The target was molybdopterin synthase sulfur carrier subunit from an unclassified Synechococcus: MGETRLSAACTVQVLLFASLRDRAGWSSRPFTLSAHTLCTPQAIWQLLDLGAWPGGVRVAVNQSFVAADHPLNDGDELAFLPPFTGG

The starting binder was this antibody Fv: VH: QITLKESGPTLVKPTQTLTLTCTVSGFSLTSYGVNWIRQPPGKALEWLGVILSSGYKAYNAAFMSRLTITKDNSKNQVVLTMNNMDPVDTATYYCARNLTPVSRIGMDYWGQGTLVTVSS VL: DIQMTQSPSSLSASVGDRVTITCKASQDITFNLAWYQQKPGKAPKLLIYDASTRHTGVPDRFSGSGYGTDFTFTISSLQPEDIATYFCQQDTSDEWTFGQGTKLEIK

The predicted pose of the binder on its target:
Amino acid sequence: MGETRLSAACTVQVLLFASLRDRAGWSSRPFTLSAHTLCTPQAIWQLLDLGAWPGGVRVAVNQSFVAADHPLNDGDELAFLPPFTGG
Amino acid sequence: QITLKESGPTLVKPTQTLTLTCTVSGFSLTSYGVNWIRQPPGKALEWLGVILSSGYKAYNAAFMSRLTITKDNSKNQVVLTMNNMDPVDTATYYCARNLTPVSRIGMDYWGQGTLVTVSS
Amino acid sequence: DIQMTQSPSSLSASVGDRVTITCKASQDITFNLAWYQQKPGKAPKLLIYDASTRHTGVPDRFSGSGYGTDFTFTISSLQPEDIATYFCQQDTSDEWTFGQGTKLEIK
């Protein structure tokens, strides 16, 4: 299991695809989590305020699919993809 | 018409708990996050925290041990609670909504603010 | 955690002058910067977001530019109603921070 360090801010490039992009009004944007917040896809999703984590939303870090609690590193690329239909 | 209005006591004694209510109109708290900001007299703005449309909260680290933000979506109210008030906490307190429901980009509508004085 | 430093702390200018205010971030915030105007006794008013985008209804004499750590706010031709304190604010982090403000006076 990965341990997230609280010694520095974590800045990631957030990518939104398909309906997520349409809802947000942007497709790519940096986001910084402060040093006392665990830097994970789940934390960033909550701070984007896109609603509850819907079943089937997929998350990728540096083009590899990961779990929502995967620890992020400064400079990572984090992508959120909407679920496939039929969810 | 979008409005926000802060209400609550204007005088608080040291060590007491401050409770302020932001009443909103013209938008839904299920769609927009609402921030609390304060400004000591003659000084800079200081962001305190936010409650997002989902109910998720983020706080300024300097205040998180004594600060709580809650809301009631059906009453259009966002409530700031700040424990253990001190004279240095004397400030005008504002509530303000996020510009967009996503990405937390700036604050486009602000309340008029309420001055809270903390003294014996 | 991200510190925002404005320059100058205050300035005086004449009606019609070009006014420039700068804002420096303690780390790279890309374009995640807003500018606010606060007239005496009033709440702040959003002027610019995303470093350079004017908010609805903001006159075109107000502009912003910058990327990374160095940002500039400009009033191209100062008007009497522009007497105010101006604040920058980063919105790239879960914790938002403001600059200390720049007080603008008409001489």

The site covered a target strand from Arg29 to Leu33, the following loop with Ser34, His36 and Thr37, and a helix and loop from Gln46 to Gly51. Thr11, Arg23, Ala24 and Trp26 completed it.

Binder residues are marked HC (heavy chain) or LC (light chain) and numbered sequentially along each chain. All structures and effects on binding were computed, and none was measured. Each candidate was compared with the baseline, the best design up to that point. The starting Fv had no reliable predicted placement on the target.

## Candidate 1: HC L52H and P101F

These mutations put histidine in CDR-H2 and phenylalanine in CDR-H3, replacing residues with no assignable contacts. The pair was predicted to render the binder less potent and was dropped. The placement stayed uncertain, and neither mutation could be blamed individually.

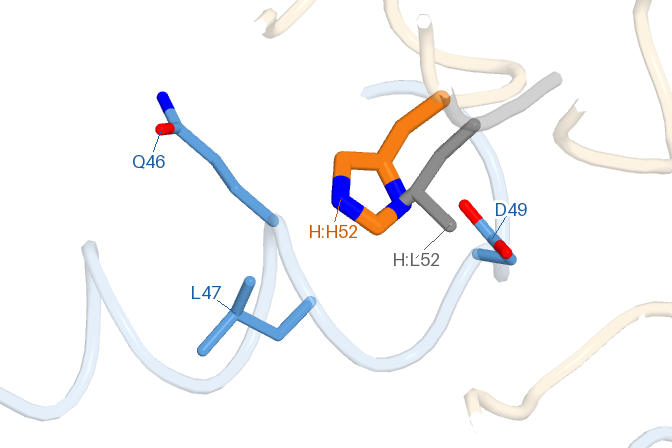
HC L52H is shown with the old side chain in gray, the new one in orange, and target Gln46, Leu47 and Asp49 in blue. Each close-up shows one of several predicted models, with close polar atoms joined by dashes; the text goes by what most predictions agree on, which may be fewer bonds.

## Candidate 2: LC D94N

This removed the charge of LC Asp94 in CDR-L3, whose partners were unknown. The variant was classed as lowering predicted affinity. It did not dock convincingly either, so contacts offered no explanation.

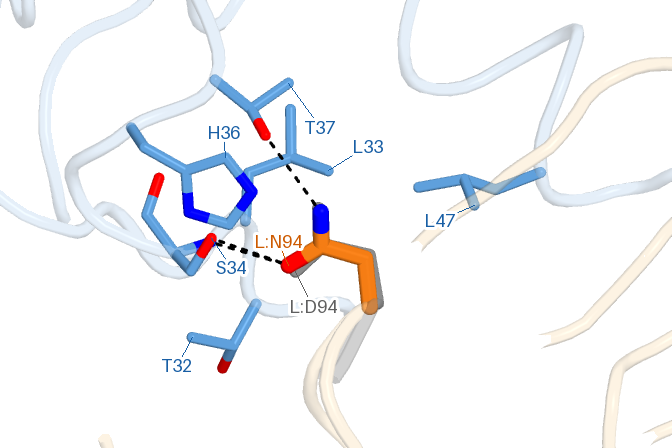
LC D94N is shown with target Thr32, Leu33, Ser34, His36, Thr37 and Leu47.

## Candidate 3: LC N32R

LC Asn32 in CDR-L1, also without defined contacts, became a long, positive arginine. Predicted affinity held about steady. The pose remained unresolved, and the starting design stayed the baseline.

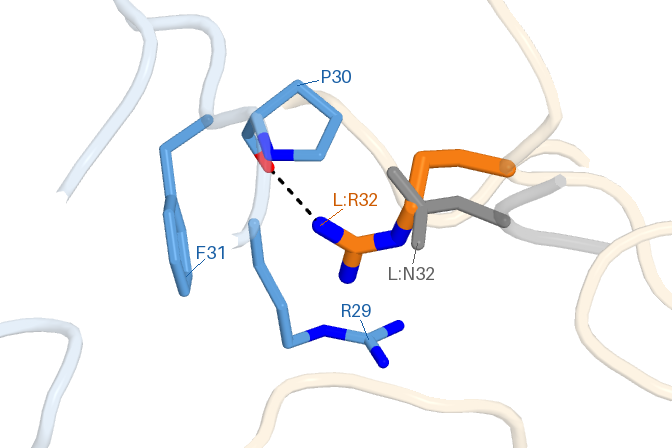
LC N32R is shown with target Arg29, Pro30 and Phe31.

## Candidate 4: LC T30S

This took a methyl group from LC Thr30 in CDR-L1, which had no established partner. In the model it seemed highly favorable to binding, and it became the baseline.

The Fv now docked confidently, with LC Ser30 against target Pro30. The smaller, unbranched side chain may have let the loop settle beside the strand, although that contact alone hardly explained so large a gain.

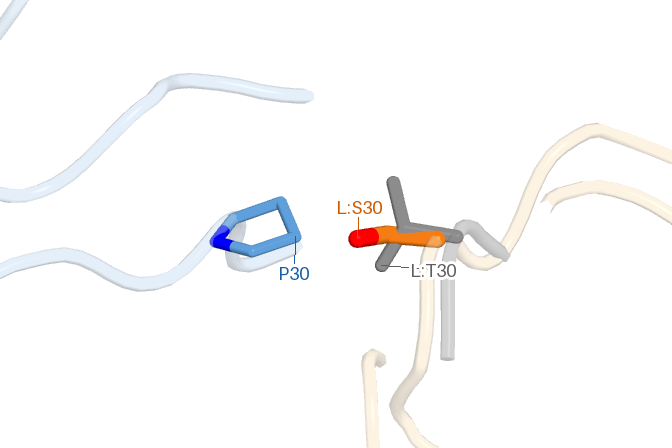
LC T30S is shown with target Pro30.

## Candidate 5: LC D94N

In the new baseline, LC Asp94 paired its backbone with that of target Thr32, rested against Leu33 and Leu47, and hydrogen-bonded to the backbone and side chain of Ser34. The binder bearing D94N was predicted to engage the target less tightly and was set aside.

LC Asn94 kept those contacts and added a hydrogen bond to target Thr37, while HC Met64 lost contact with target His36. The local contacts did not explain the decline, though a charged carboxylate may accept stronger hydrogen bonds than an amide.

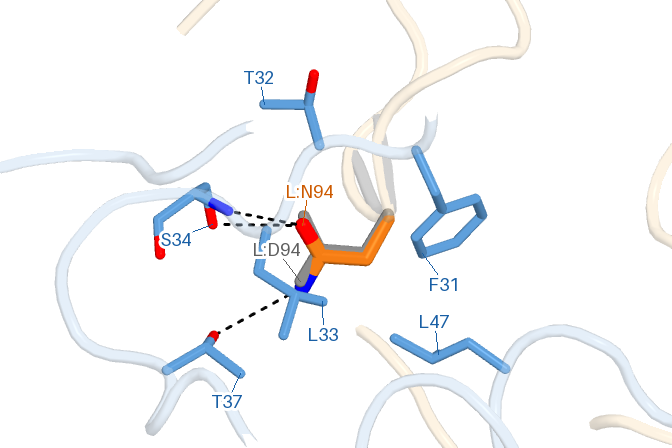
LC D94N is shown with target Phe31 through Ser34, Thr37 and Leu47.

## Candidate 6: LC D94I

Here hydrophobic isoleucine replaced the same aspartate, with its hydrogen bonds to target Ser34. This was predicted to render the binder far less potent, and no dependable pose remained. An isoleucine side chain cannot hydrogen-bond, which probably made it a poor neighbor for this polar loop.

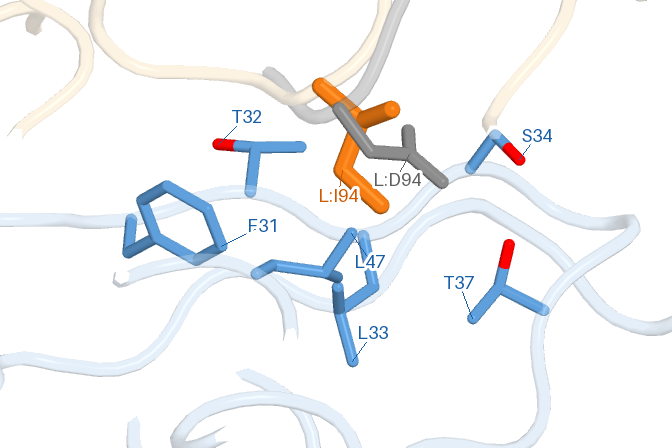
LC D94I is shown with target Phe31 through Ser34, Thr37 and Leu47.

## Candidate 7: LC D94T

Threonine offered a hydroxyl in place of the LC Asp94 carboxylate that met target Ser34. The prediction marked this variant as affinity-lowering, so aspartate stayed.

LC Thr94 kept only the backbone bond to target Thr32. HC Met64 also left target His36, and LC Ser93 lost its hydrogen bond to the target Thr32 backbone. Polarity alone apparently could not replace aspartate's shape and charge.

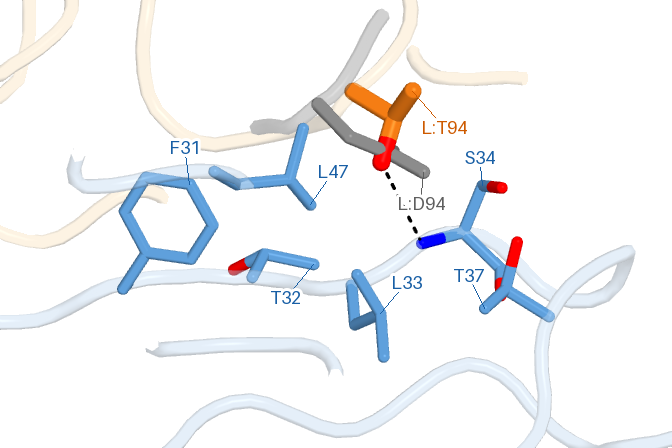
LC D94T is shown with target Phe31 through Ser34, Thr37 and Leu47.

## Candidate 8: HC S54T

This added a methyl group to HC Ser54 in CDR-H2, whose backbone hydrogen-bonded to target Asp49. Predicted affinity improved, and the mutation joined LC T30S in the baseline.

HC Thr54 lay against target Gly51 in place of that bond, and LC Gln27 gained a hydrogen bond to target Thr11. The methyl may have filled space beside the glycine, though the distant change could also have helped.

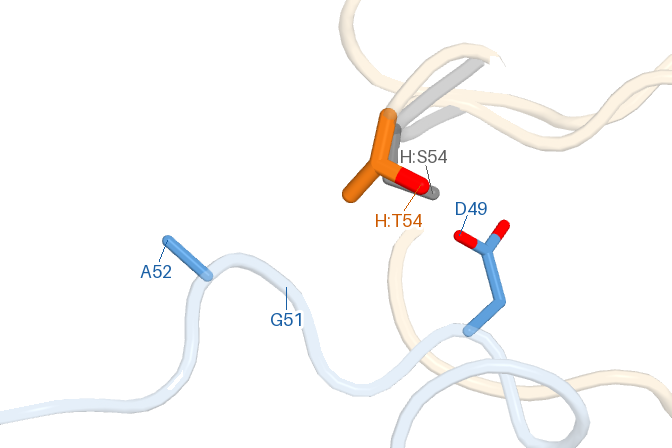
HC S54T is shown with target Asp49, Gly51 and Ala52.

## Candidate 9: LC D94N

Asparagine was tried in the updated baseline, where LC Asp94 touched target Phe31, Leu33, Ser34 and Leu47 and hydrogen-bonded to Thr32 and Ser34. It appeared unfavorable to modelled binding and was not kept.

LC Asn94 gained a bond to target Thr37 but lost the one to the Ser34 side chain, along with packing against Phe31 and Ser34. This again suggested that aspartate suited the loop better.

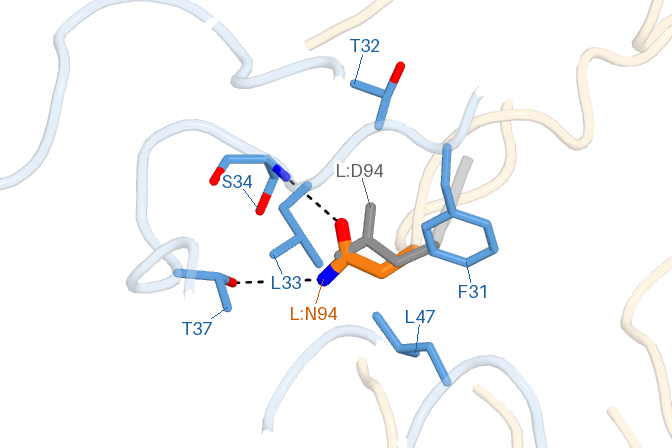
LC D94N is shown with target Phe31 through Ser34, Thr37 and Leu47.

## Candidate 10: HC L52K

HC Leu52 in CDR-H2, which sat against target Leu47 and Asp49, became lysine. This binder was expected to engage the target far less tightly than the baseline, and it could no longer be placed reliably. Burying a charge beside target Leu47 probably cost more than any attraction to Asp49 could repay.

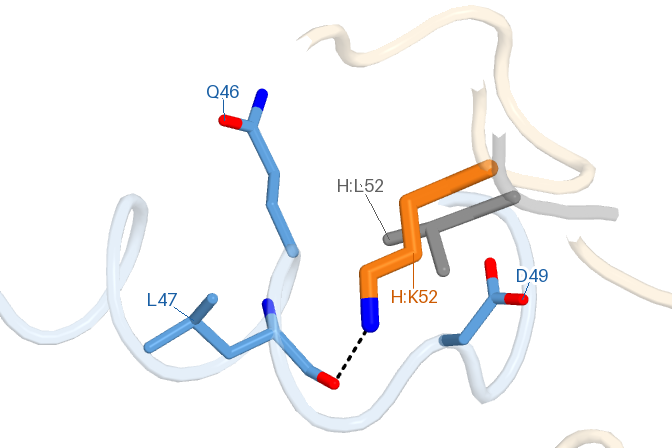
HC L52K is shown with target Gln46, Leu47 and Asp49.

## Candidate 11: HC S103G

This removed the side chain of HC Ser103 in CDR-H3, which hydrogen-bonded to target Trp26. The binder was predicted to be neither more nor less potent, and the baseline stood.

HC Gly103 formed a backbone bond with target Leu48, and HC Val102 reached target Ala24 and Leu50. Meanwhile, LC Gln27 lost its bond to target Thr11, and LC Asp91 lost its salt bridge to target Arg29. Gains and losses plausibly cancelled.

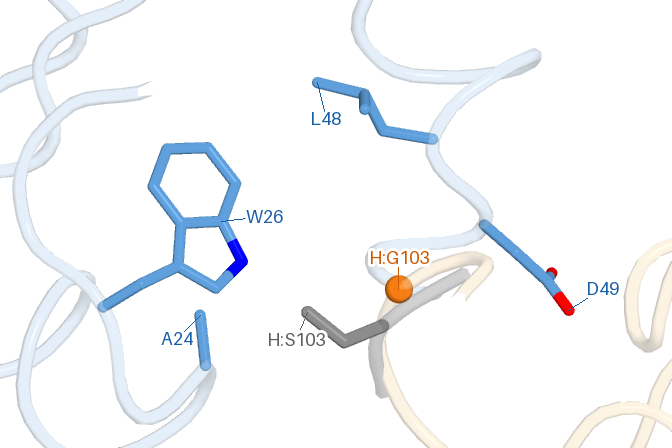
HC S103G is shown with target Ala24, Trp26, Leu48 and Asp49.

## Candidate 12: HC Y56F and LC D94I

HC Tyr56 in CDR-H2, which leaned on target Gln46 and Leu47, lost its hydroxyl. LC Asp94, bonded to target Thr32 and Ser34, became isoleucine. The variant was computed to be strongly affinity-lowering and had no trustworthy pose. LC D94I had done similar damage alone, so it probably sufficed here, leaving the effect of HC Y56F unknown.

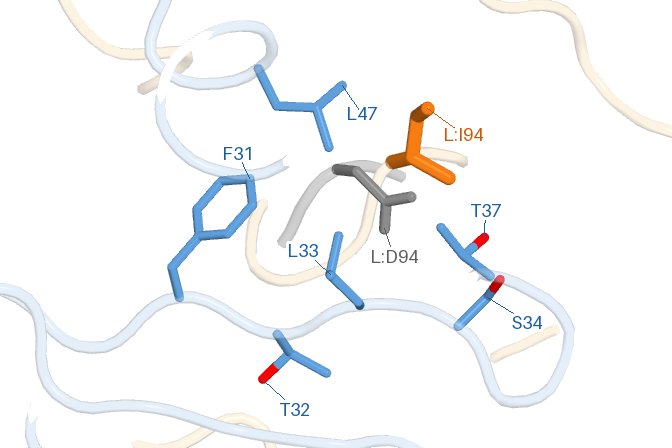
LC D94I is shown with target Phe31 through Ser34, Thr37 and Leu47.

## Candidate 13: LC N32V

LC Asn32, which only grazed target Arg29 and Pro30, became valine. Modelled affinity was essentially unchanged, and the mutation was not carried forward.

LC Val32 packed against target Pro30, HC Val102 against target Ala24 and Leu50, and HC Ile105 against target Arg29. However, LC Gln27 lost its bonds to target Thr11 and Thr32, and LC Asp91 its salt bridge to target Arg29. The added packing seemingly just offset the polar losses.

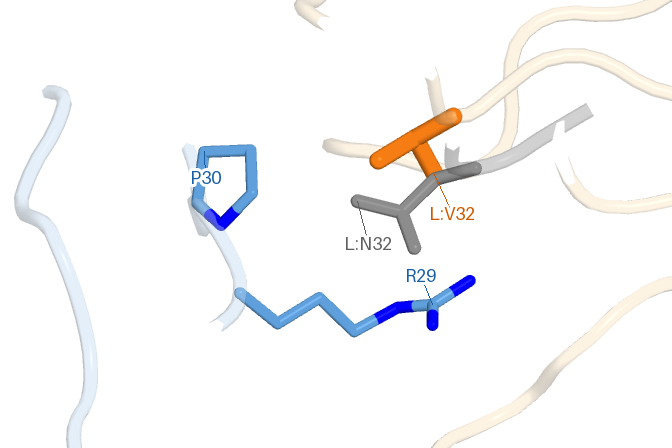
LC N32V is shown with target Arg29 and Pro30.

## Candidate 14: HC R104P and LC T92I

Proline replaced HC Arg104 in CDR-H3, which hydrogen-bonded to the target Leu47 backbone and touched Leu48. Isoleucine replaced LC Thr92 in CDR-L3, which bonded to the backbones of target Pro30 and Thr32. Together they seemed favorable to predicted binding, and both entered the baseline.

LC Ile92 kept the backbone pairing with target Thr32 and lay along Pro30, Phe31 and Thr32, while HC Pro104 only brushed target Phe31 and Leu47. HC Val102 gained packing with target Ala24 and Leu50, and the HC Thr54 backbone bonded to target Asp49. LC Gln27 lost its bonds to target Thr11 and Thr32, and LC Ser30 no longer packed against target Pro30.

Isoleucine may have covered the strand better while proline stiffened CDR-H3, but neither was tested alone.

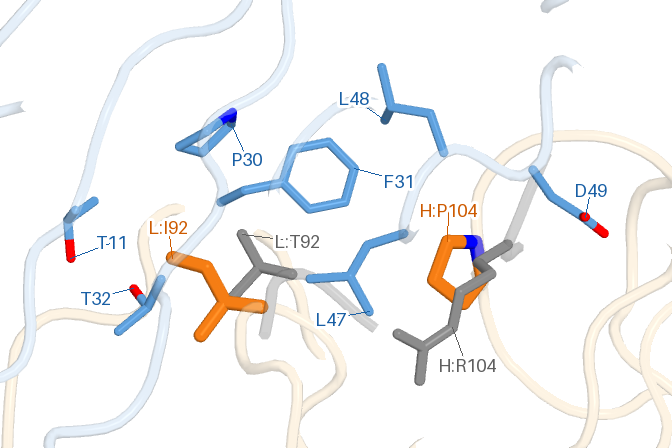
LC T92I and HC R104P are shown with target Thr11, Pro30 through Thr32, and Leu47 through Asp49.

## Candidate 15: LC D50F

LC Asp50 in CDR-L2, which formed a salt bridge with target Arg29, became phenylalanine. The binder was predicted to engage the target much less tightly than the baseline, and its placement became uncertain. Trading a charge partner for a bulky, neutral ring was the likely cause.

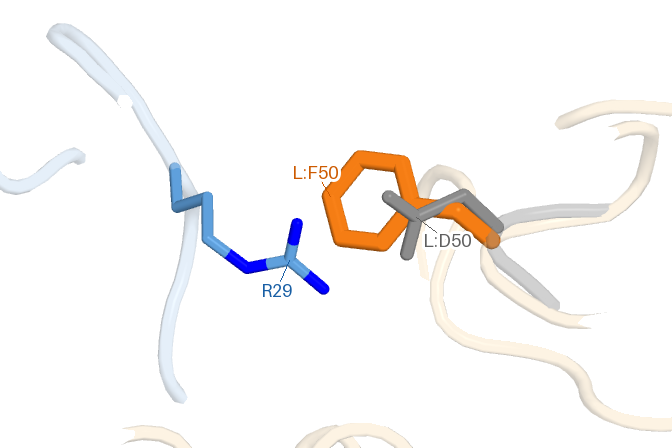
LC D50F is shown overlaid on the baseline's pose, with target Arg29.

## What the predictions favored

The best design was candidate 14, which carried LC T30S and T92I plus HC S54T and R104P and was predicted to bind far better than the start: VH: QITLKESGPTLVKPTQTLTLTCTVSGFSLTSYGVNWIRQPPGKALEWLGVILSTGYKAYNAAFMSRLTITKDNSKNQVVLTMNNMDPVDTATYYCARNLTPVSPIGMDYWGQGTLVTVSS VL: DIQMTQSPSSLSASVGDRVTITCKASQDISFNLAWYQQKPGKAPKLLIYDASTRHTGVPDRFSGSGYGTDFTFTISSLQPEDIATYFCQQDISDEWTFGQGTKLEIK

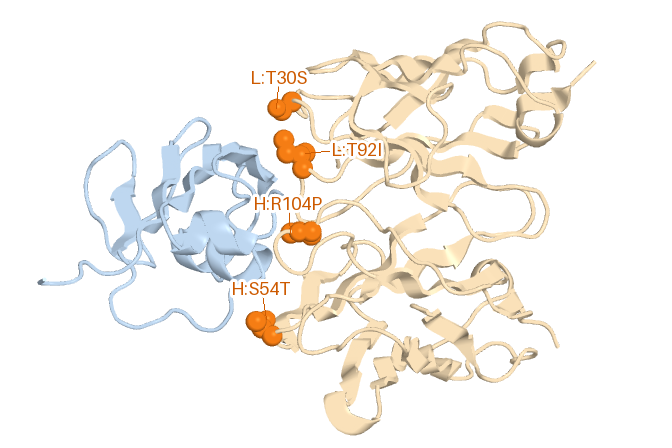
The whole complex is shown with the target in pale blue, the binder in pale orange, and side chains that differ from the start as orange spheres.

Along the target strand, the predictions favored backbone pairing with Thr32 by LC Ile92 and LC Asp94, flanked by acidic side chains. LC Asp50 met target Arg29, LC Asp94 bonded to target Ser34 and Thr37, and LC Glu95 bonded to target His36. LC Phe31 and HC Ile105 added packing around target Arg29. Serine was strongly preferred to threonine at LC position 30, even though its direct contact did not persist.

Around the target helix and adjoining loop, the favored design placed HC Leu52 and HC Tyr56 against target Leu47, HC Thr54 against target Gly51, and HC Val102 against target Ala24 and Leu50. HC Ser53 and HC Ser103 supplied hydrogen bonds to target Asp49 and Trp26, respectively. HC Pro104 and LC Ile92 were supported only as a pair.

The substitutions tried at LC position 32 and HC position 103 made little predicted difference. The changes to avoid were lysine at HC position 52, phenylalanine at LC position 50, and every tested replacement of LC Asp94, even the closely related asparagine.